Engineer: The target is a cysteine hydrolase from an Anaerolineales bacterium, possibly one domain of it, and the binder is a 63-residue minibinder.

Target sequence: MGQNKALLVLDTQVNMFDDEFHVYDGDRVLEVIGSLAKKARSSGSEVIYVRNNGGSGEPDEPGTPGWEIHSRIRPQEEDVIFDKSSPDAFEGTELQSYLDTQGVQQLIVVGMQTEMCVAKTCKKAVALGHKVTLVADGHTTFDWEEMTAVDAITQHNAELSKLADIKPATEVEF

Starting binder: QAVELTPEQRAAVERVVDEYIANGGTLRALLRDILDALAPFGKEIPEDRRPNFFMKLIRERKQ

A model of the two together, with the target as the first chain:
Amino acid sequence: MGQNKALLVLDTQVNMFDDEFHVYDGDRVLEVIGSLAKKARSSGSEVIYVRNNGGSGEPDEPGTPGWEIHSRIRPQEEDVIFDKSSPDAFEGTELQSYLDTQGVQQLIVVGMQTEMCVAKTCKKAVALGHKVTLVADGHTTFDWEEMTAVDAITQHNAELSKLADIKPATEVEF
Amino acid sequence: QAVELTPEQRAAVERVVDEYIANGGTLRALLRDILDALAPFGKEIPEDRRPNFFMKLIRERKQ
Repeated sequence: MGQNKALLVLDTQVNMFDDEFHVYDGDRVLEVIGSLAKKARSSGSEVIYVRNNGGSGEPDEPGTPGWEIHSRIRPQEEDVIFDKSSPDAFEGTELQSYLDTQGVQQLIVVGMQTEMCVAKTCKKAVALGHKVTLVADGHTTFDWEEMTAVDAITQHNAELSKLADIKPATEVEF
Repeated sequence: QAVELTPEQRAAVERVVDEYIANGGTLRALLRDILDALAPFGKEIPEDRRPNFFMKLIRERKQ
């Protein structure tokens, strides 16, 4: 049997797709994530969603429409969701214990934001002993004053290649 | 870790957003101008709080 792998989908929530203030190339990233989730399920691999909890009045406040995982990648009944309150998806969640219980050794990582949750979670997963594949075209972020999303994606793919395998979605296997 | 603003800080950033809504411009310029409006107060918005801070501020003023 192959390695136990899981798709880890980070913070891909409705608020990231607001009409005026939204992530770069969000529709394409949703398509990549949806395709990989189907591929993972078809191989019997876990699909794990992580959802960020914002504070009162924030765009990702629990229970609001913006907090929901985007409908184009809606979790299936058998999928698991972990709610977090920090950029590191392992911090204060049961993610680590769940991975151990399921025998998951390798994480295939997608989602947002490239320089925050994605980067921090990849680094933590490697530090905890997991093999990590970051999907090179499966993560995104906002355009900021100091750095465009394209530059952030390019820079973090380069930096994280020191710790993780960086692969385009077309090369990812479950 | 909600970002708190004094009344003076809030007024400064709300004016910037209101001018953007009225006059238009680029989103990047708006975000820069918001941060510049806080600089005289010595107020910095932590990088990991910026998306929620900006989105909340912009949505509040458009309502």

What is the site like?

Analyst: It is mostly loops. The target offers nonpolar side chains, including F21, P59 and W144, among acidic ones such as E20, E58, D60 and E145. The binder meets them mainly with its second and third helices. Every structure and binding change here is a computed prediction, not an observation.

Engineer: With the starting design as the reference, what do R49→K and N52→L do?

Analyst: The mutant is predicted to bind more weakly. In the reference, both third-helix residues engage the target's E58: R49 through a salt bridge, N52 through a hydrogen bond, with another to the target's D60. Lysine keeps the charge, but leucine's side chain cannot hydrogen-bond. That may matter, though the mutant has no reliable pose to check.

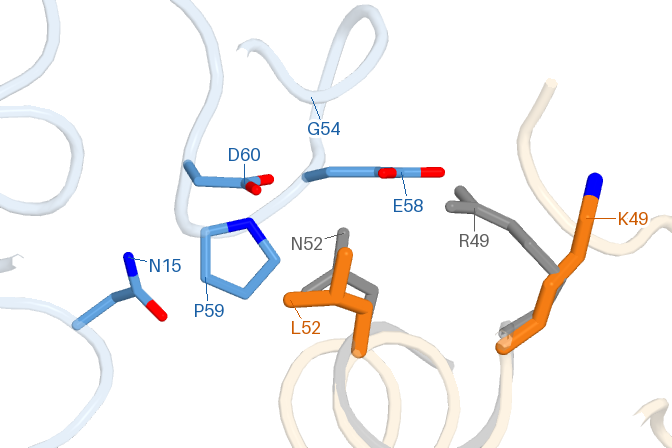
N52→L and R49→K near the target's E58, P59 and D60, with old side chains gray, new ones orange and target residues blue. These views use one predicted model apiece and draw its polar contacts as dashes; a bond that most other predictions lack is treated as absent in the text.

Engineer: What about R50→H with M55→F?

Analyst: The modelled interaction gets weaker. On the third helix, R50 only grazes the target's W144 and E146, while M55 rests against its F21 and P59. A rigid ring may fit there less easily than methionine, but the mutant's placement is too uncertain to tell.

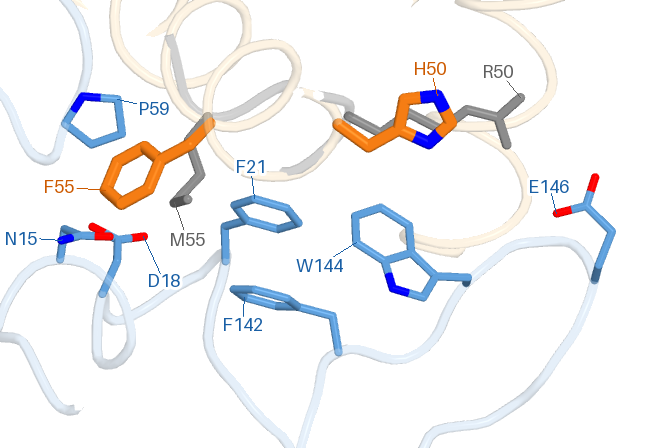
M55→F and R50→H with the target's F21, P59, W144 and E146.

Engineer: And R50→H with A2→N?

Analyst: Predicted binding is again weaker. A2, near the binder's N-terminus, just brushes the target's E58. Recurring in both mutants makes R50→H a suspect, but these faint contacts explain little and no dependable pose emerges.

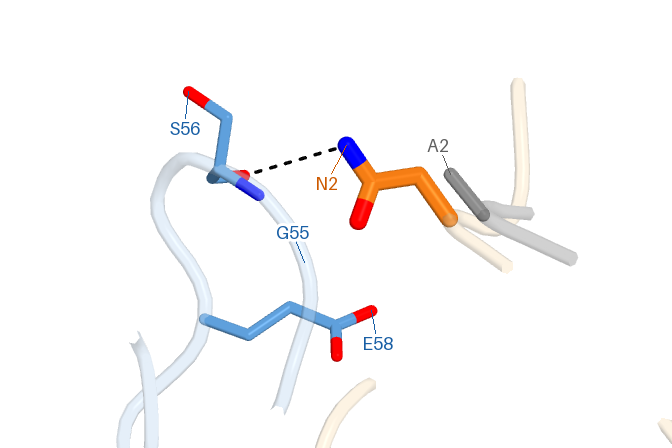
A2→N near the target's S56 and E58.

Engineer: How do R28→L, N52→R and K62→N fare?

Analyst: This mutant is expected to bind more weakly. The replacements remove the second-helix R28, which hydrogen-bonds to the target backbone at W144 and E145, and K62, which pairs with the target's E20. They also put a long side chain in N52's place. Any could contribute, and the new contacts are unresolved.

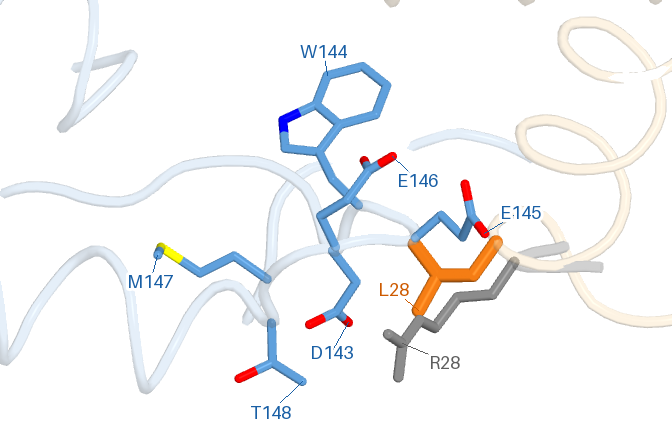
R28→L, overlaid on the earlier pose, by the target's W144 and E145.

Engineer: Suppose we take R49→I, F54→M and K62→E.

Analyst: The modelled interaction gets much weaker. The binder gives up the side chains that form salt bridges to the target's E58 and E20, plus a ring lying against its F21 and W144. Glutamate at 62 might also repel that E20, though without a trustworthy pose this is only inference.

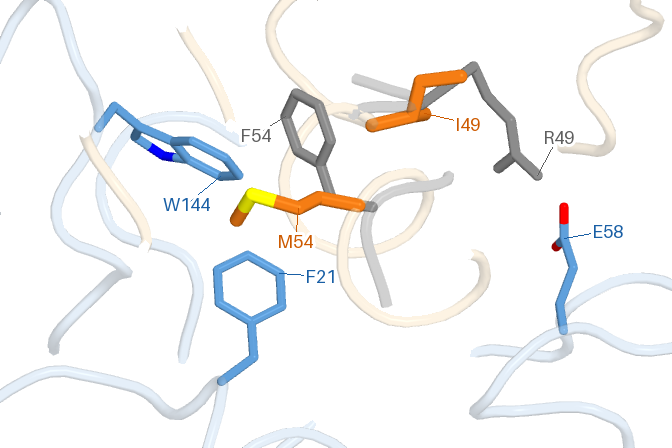
F54→M and R49→I, overlaid on the earlier pose, with the target's F21, E58 and W144.

Engineer: What does Y20→F do alone?

Analyst: Predicted binding is essentially unchanged. Removing this first-helix hydroxyl ends a hydrogen bond to the target's E20, while the binder's K62 gains close contact with that glutamate. The bond appears dispensable, and the reference keeps Y20.

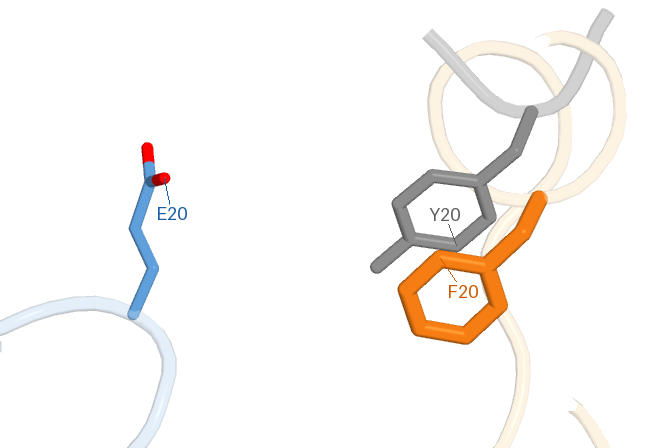
Y20→F beside the target's E20.

Engineer: And R32→S, R59→H and K62→N?

Analyst: Together they weaken the modelled interaction. In the reference, R32 touches the target's E145, R59 its D18 and K62 its E20. Stripping positive charge from beside those acids is a plausible cause, but the mutant cannot be placed with confidence.

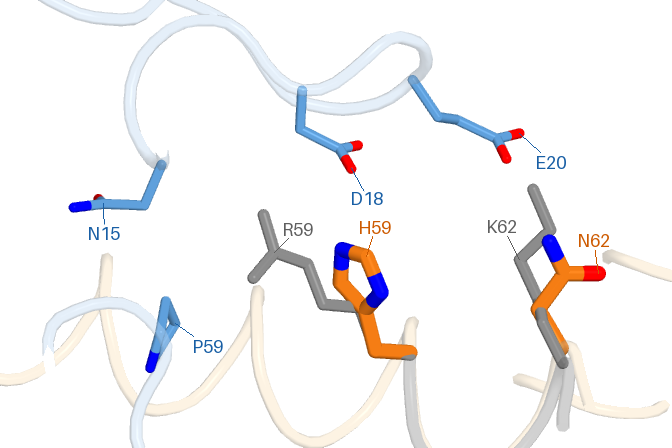
R59→H and K62→N, overlaid on the earlier pose, near the target's D18 and E20.

Engineer: What happens with P51→F?

Analyst: The mutant is predicted to bind more tightly. Proline, on the third helix, touches the target's W144. Phenylalanine keeps that contact and extends to the target's N15, M16, P59 and F142, apparently filling a largely nonpolar recess. The binder's E47 also meets the target's M116, and its I58 the target's F21. This becomes the reference.

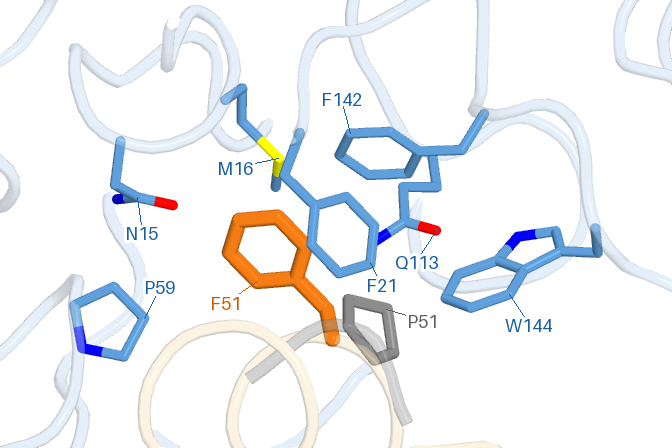
P51→F among the target's N15, M16, P59, F142 and W144.

Engineer: On that background, what about R28→T and I58→Y?

Analyst: The modelled interaction gets stronger. At binder position 28, the hydrogen bond to the target backbone moves from W144 to E145, so a short polar residue can serve this loop. On the third helix, Y58 keeps isoleucine's contact with the target's F21 and adds a hydrogen bond to its E20. The binder's R50 loses a salt bridge to the target's E146. Either replacement could drive the gain, and both carry forward.

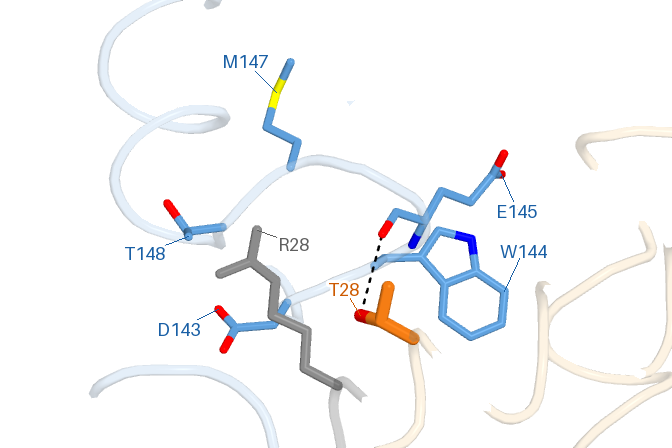
R28→T against the target's D143, W144 and E145.

Engineer: How about Q1→M, T26→R and M55→R?

Analyst: Predicted binding becomes much tighter. In the loop before the second helix, R26 forms a salt bridge with the target's E145, where threonine had no lasting contact, although the binder's R50 loses its own bridge to that acid. R55 trades methionine's contact with the target's F21 for hydrogen bonds to its N15, including the backbone, and stays against its P59. Position 1 has no stable contact either way. The arginines look the likelier contributors, though neither is isolated, and all three replacements enter the reference.

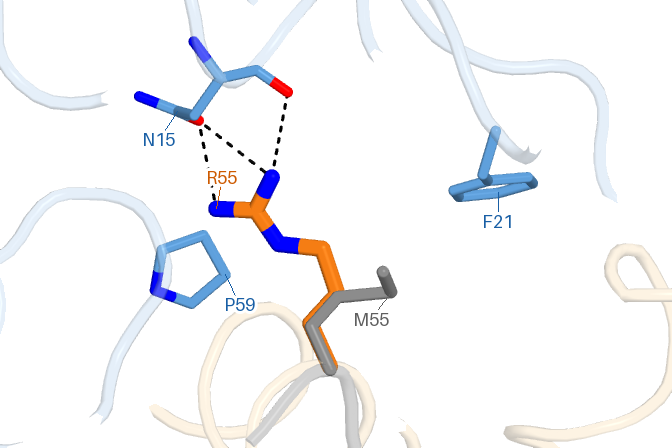
M55→R with the target's N15, F21 and P59.

Engineer: What comes of A29→L, D48→G and F54→L?

Analyst: The mutant is predicted to bind much more weakly. L29 still touches the target's E145 and L54 its F21 and W144, but G48 drops aspartate's contact with the target's P87. The binder's R26 and T28 also lose a salt bridge and a hydrogen bond to that E145. Glycine may loosen the third helix, or the leucines may shift the fit.

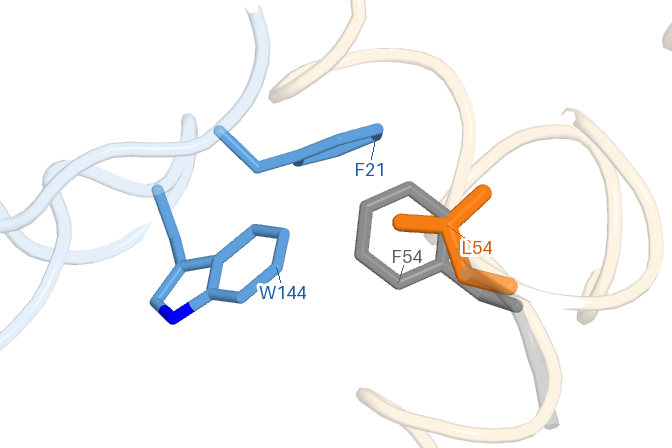
F54→L next to the target's F21 and W144.

Engineer: And L31→R with K56→E?

Analyst: The modelled interaction weakens sharply. L31, on the second helix, lies against the target's W144, and K56, on the third, hydrogen-bonds to the target backbone at S56 beside E58. The mutant puts charge in a nonpolar contact and an acid near an acid. Both could be costly, but no reliable pose confirms it.

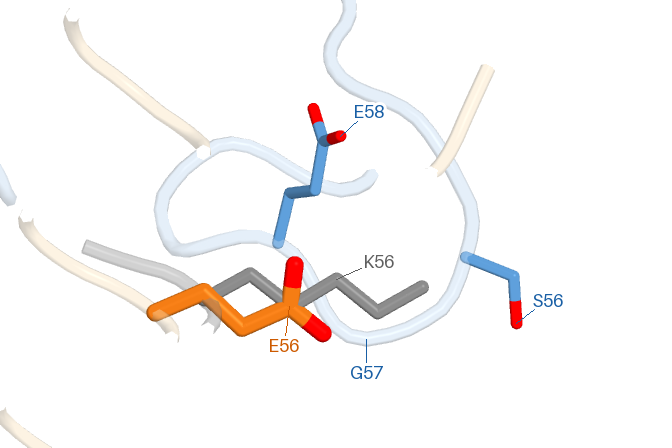
K56→E by the target's S56, G57 and E58.

Engineer: What if R26→T, T28→R and F51→P restore those starting residues?

Analyst: Expected binding is far weaker, and the pose shifts. T26 cannot form the salt bridge to the target's E145. R28 bonds to the target backbone but lacks threonine's close fit against D143 and W144. P51 touches the target's Q113, M116 and W144, leaving its M16, F21 and F142. This fits the earlier gains without dividing the credit.

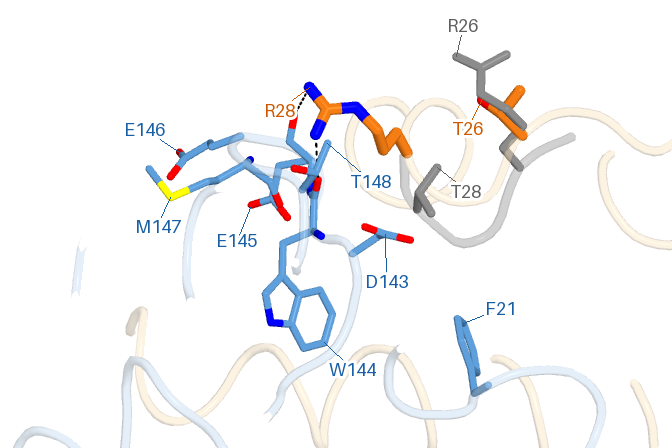
T28→R and R26→T along the target's D143, W144 and E145.

Engineer: What do D48→E, K56→Q and Y58→V give?

Analyst: They give a much weaker modelled interaction. E48 keeps the contact with the target's P87, but Q56 loses the bond to the target backbone at S56, and V58 touches the target's F21 instead of bonding to its E20. The binder's R26 and T28 also lose polar links to the target's E145, so the disturbance seems to spread across the interface.

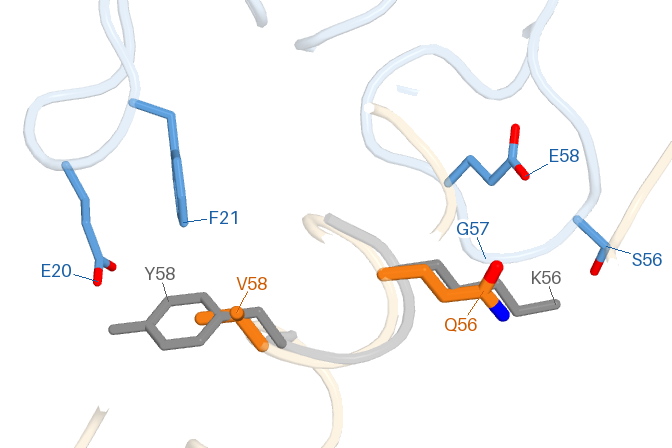
K56→Q and Y58→V with the target's E20, F21, S56 and E58.

Engineer: And K56→I by itself?

Analyst: That mutant is predicted to bind far more weakly. Isoleucine lies against the target's E58 and P59, but lacks lysine's hydrogen bond to the target's S56 backbone. The binder's F51 also leaves the target's M16. Since the glutamate and glutamine mutants fare badly too, this loop seems to favor a long, positive hydrogen-bond donor.

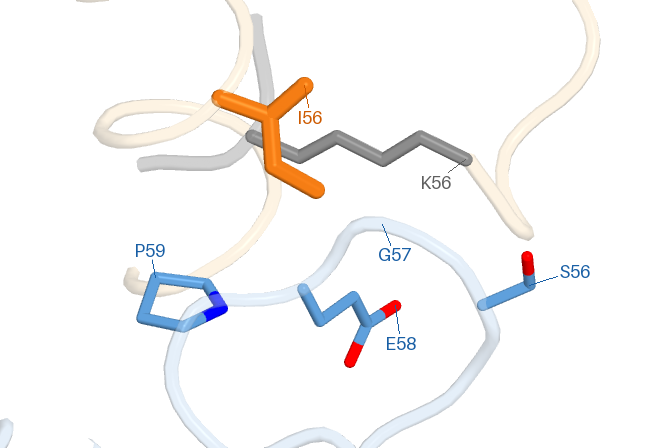
K56→I along the target's S56, G57, E58 and P59.

Engineer: What about R59→A?

Analyst: The modelled interaction gets much weaker. The binder's R59, late in the third helix, leans on the target's P59, whereas alanine makes no lasting contact. The binder's R55 also loses a hydrogen bond to the target's N15. R59 may support that neighbor and complement the acidic surface, since its own contact hardly explains so large a drop.

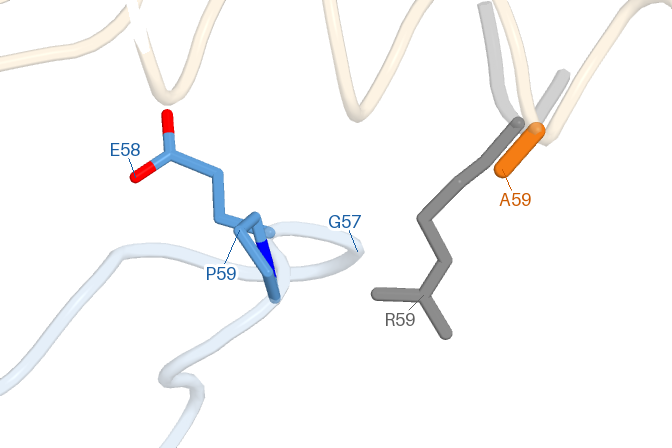
R59→A near the target's G57, E58 and P59.

Engineer: How do R32→N and K62→I do?

Analyst: Predicted binding falls steeply. On the second helix, N32 gains a hydrogen bond to the target's E146, which arginine merely touches, but I62 loses the salt bridge to the target's E20. The binder's T28 and A29 also lose contacts with the target's E145. The new bond apparently cannot offset these losses and the missing positive charge.

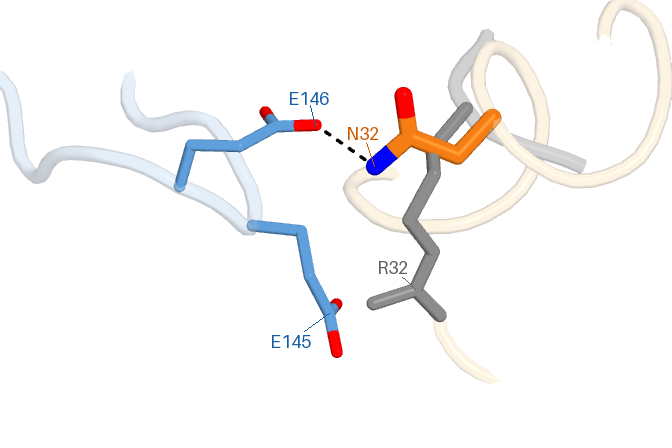
R32→N beside the target's E145 and E146.

Engineer: And F51→I with R59→Y?

Analyst: The mutant is expected to bind much more weakly. I51 retains the target's F142 and W144 but misses its M16 and F21, suggesting that size and shape matter there. Y59 leaves the target's P59 for a hydrogen bond to its D18 and contact with its F21, while the binder's T28 loses its bonds to the target's E145. Either replacement could be responsible.

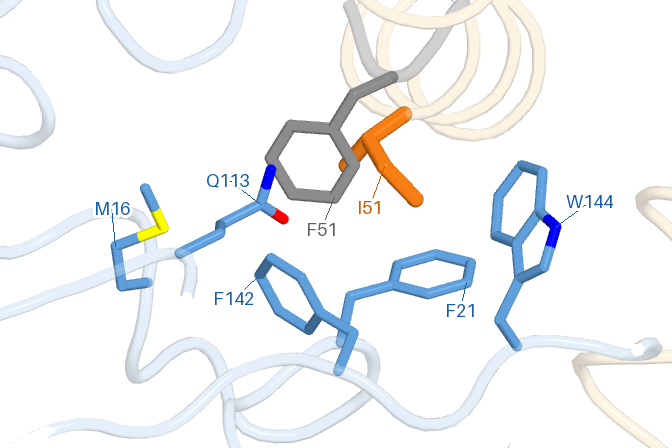
F51→I among the target's M16, F21, F142 and W144.

Engineer: What does F54→Y do?

Analyst: It makes the modelled interaction far weaker. Tyrosine stays against the target's W144 and gains a hydrogen bond to its E145, but leaves its F21. The binder's T28 loses its backbone bond to that E145, and A29 loses contact with it. The hydroxyl probably pulls the ring out of its nonpolar seat and disturbs the second helix's fit.

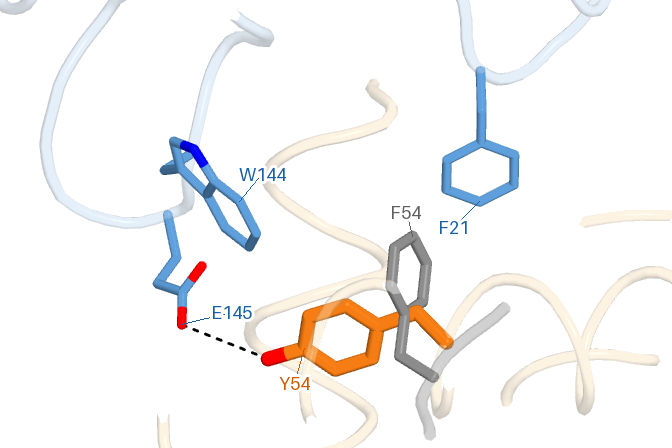
F54→Y with the target's F21, W144 and E145.

Engineer: Which design comes out best overall?

Analyst: The one carrying Q1→M, T26→R, R28→T, P51→F, M55→R and I58→Y. It has a confidently modelled interface and is predicted to bind much more tightly than the start.

Final binder: MAVELTPEQRAAVERVVDEYIANGGRLTALLRDILDALAPFGKEIPEDRRFNFFRKLYRERKQ

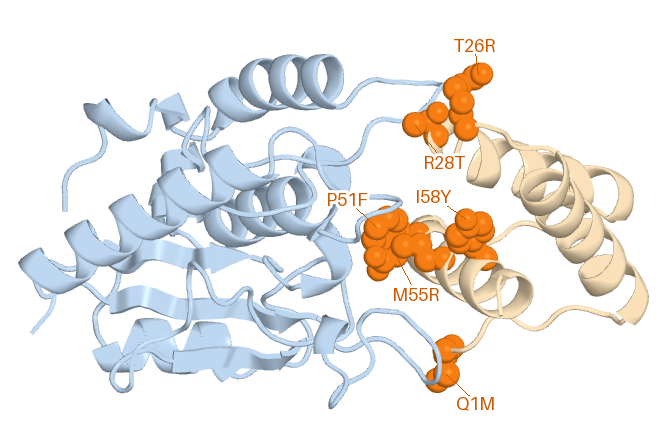
The whole final complex, with the target pale blue, the binder pale orange and side chains that differ from the start as orange spheres.

Engineer: So what does this target want from a binder?

Analyst: The predictions favor a nonpolar center ringed by positive and hydrogen-bonding side chains. At the center, phenylalanines at binder positions 51 and 54, with L27 and L31, cover the target's F21 and W144, and F51 reaches its M16 and F142.

Around them, the binder's R26 and T28 hold the target's E145, R55 bonds to its N15, R49 and N52 engage its E58, and Y58 and K62 meet its E20. The binder's K56 and R59 lie along the target's loop from S56 to P59. Single replacements give the clearest support for F51, F54, K56 and R59, while the rest relies on contacts and combined changes.

The predictions argue against smaller residues at binder position 51, a hydroxyl at 54 and removing positive side chains from the rim. They also disfavor gaining one hydrogen bond at the expense of the surrounding fit.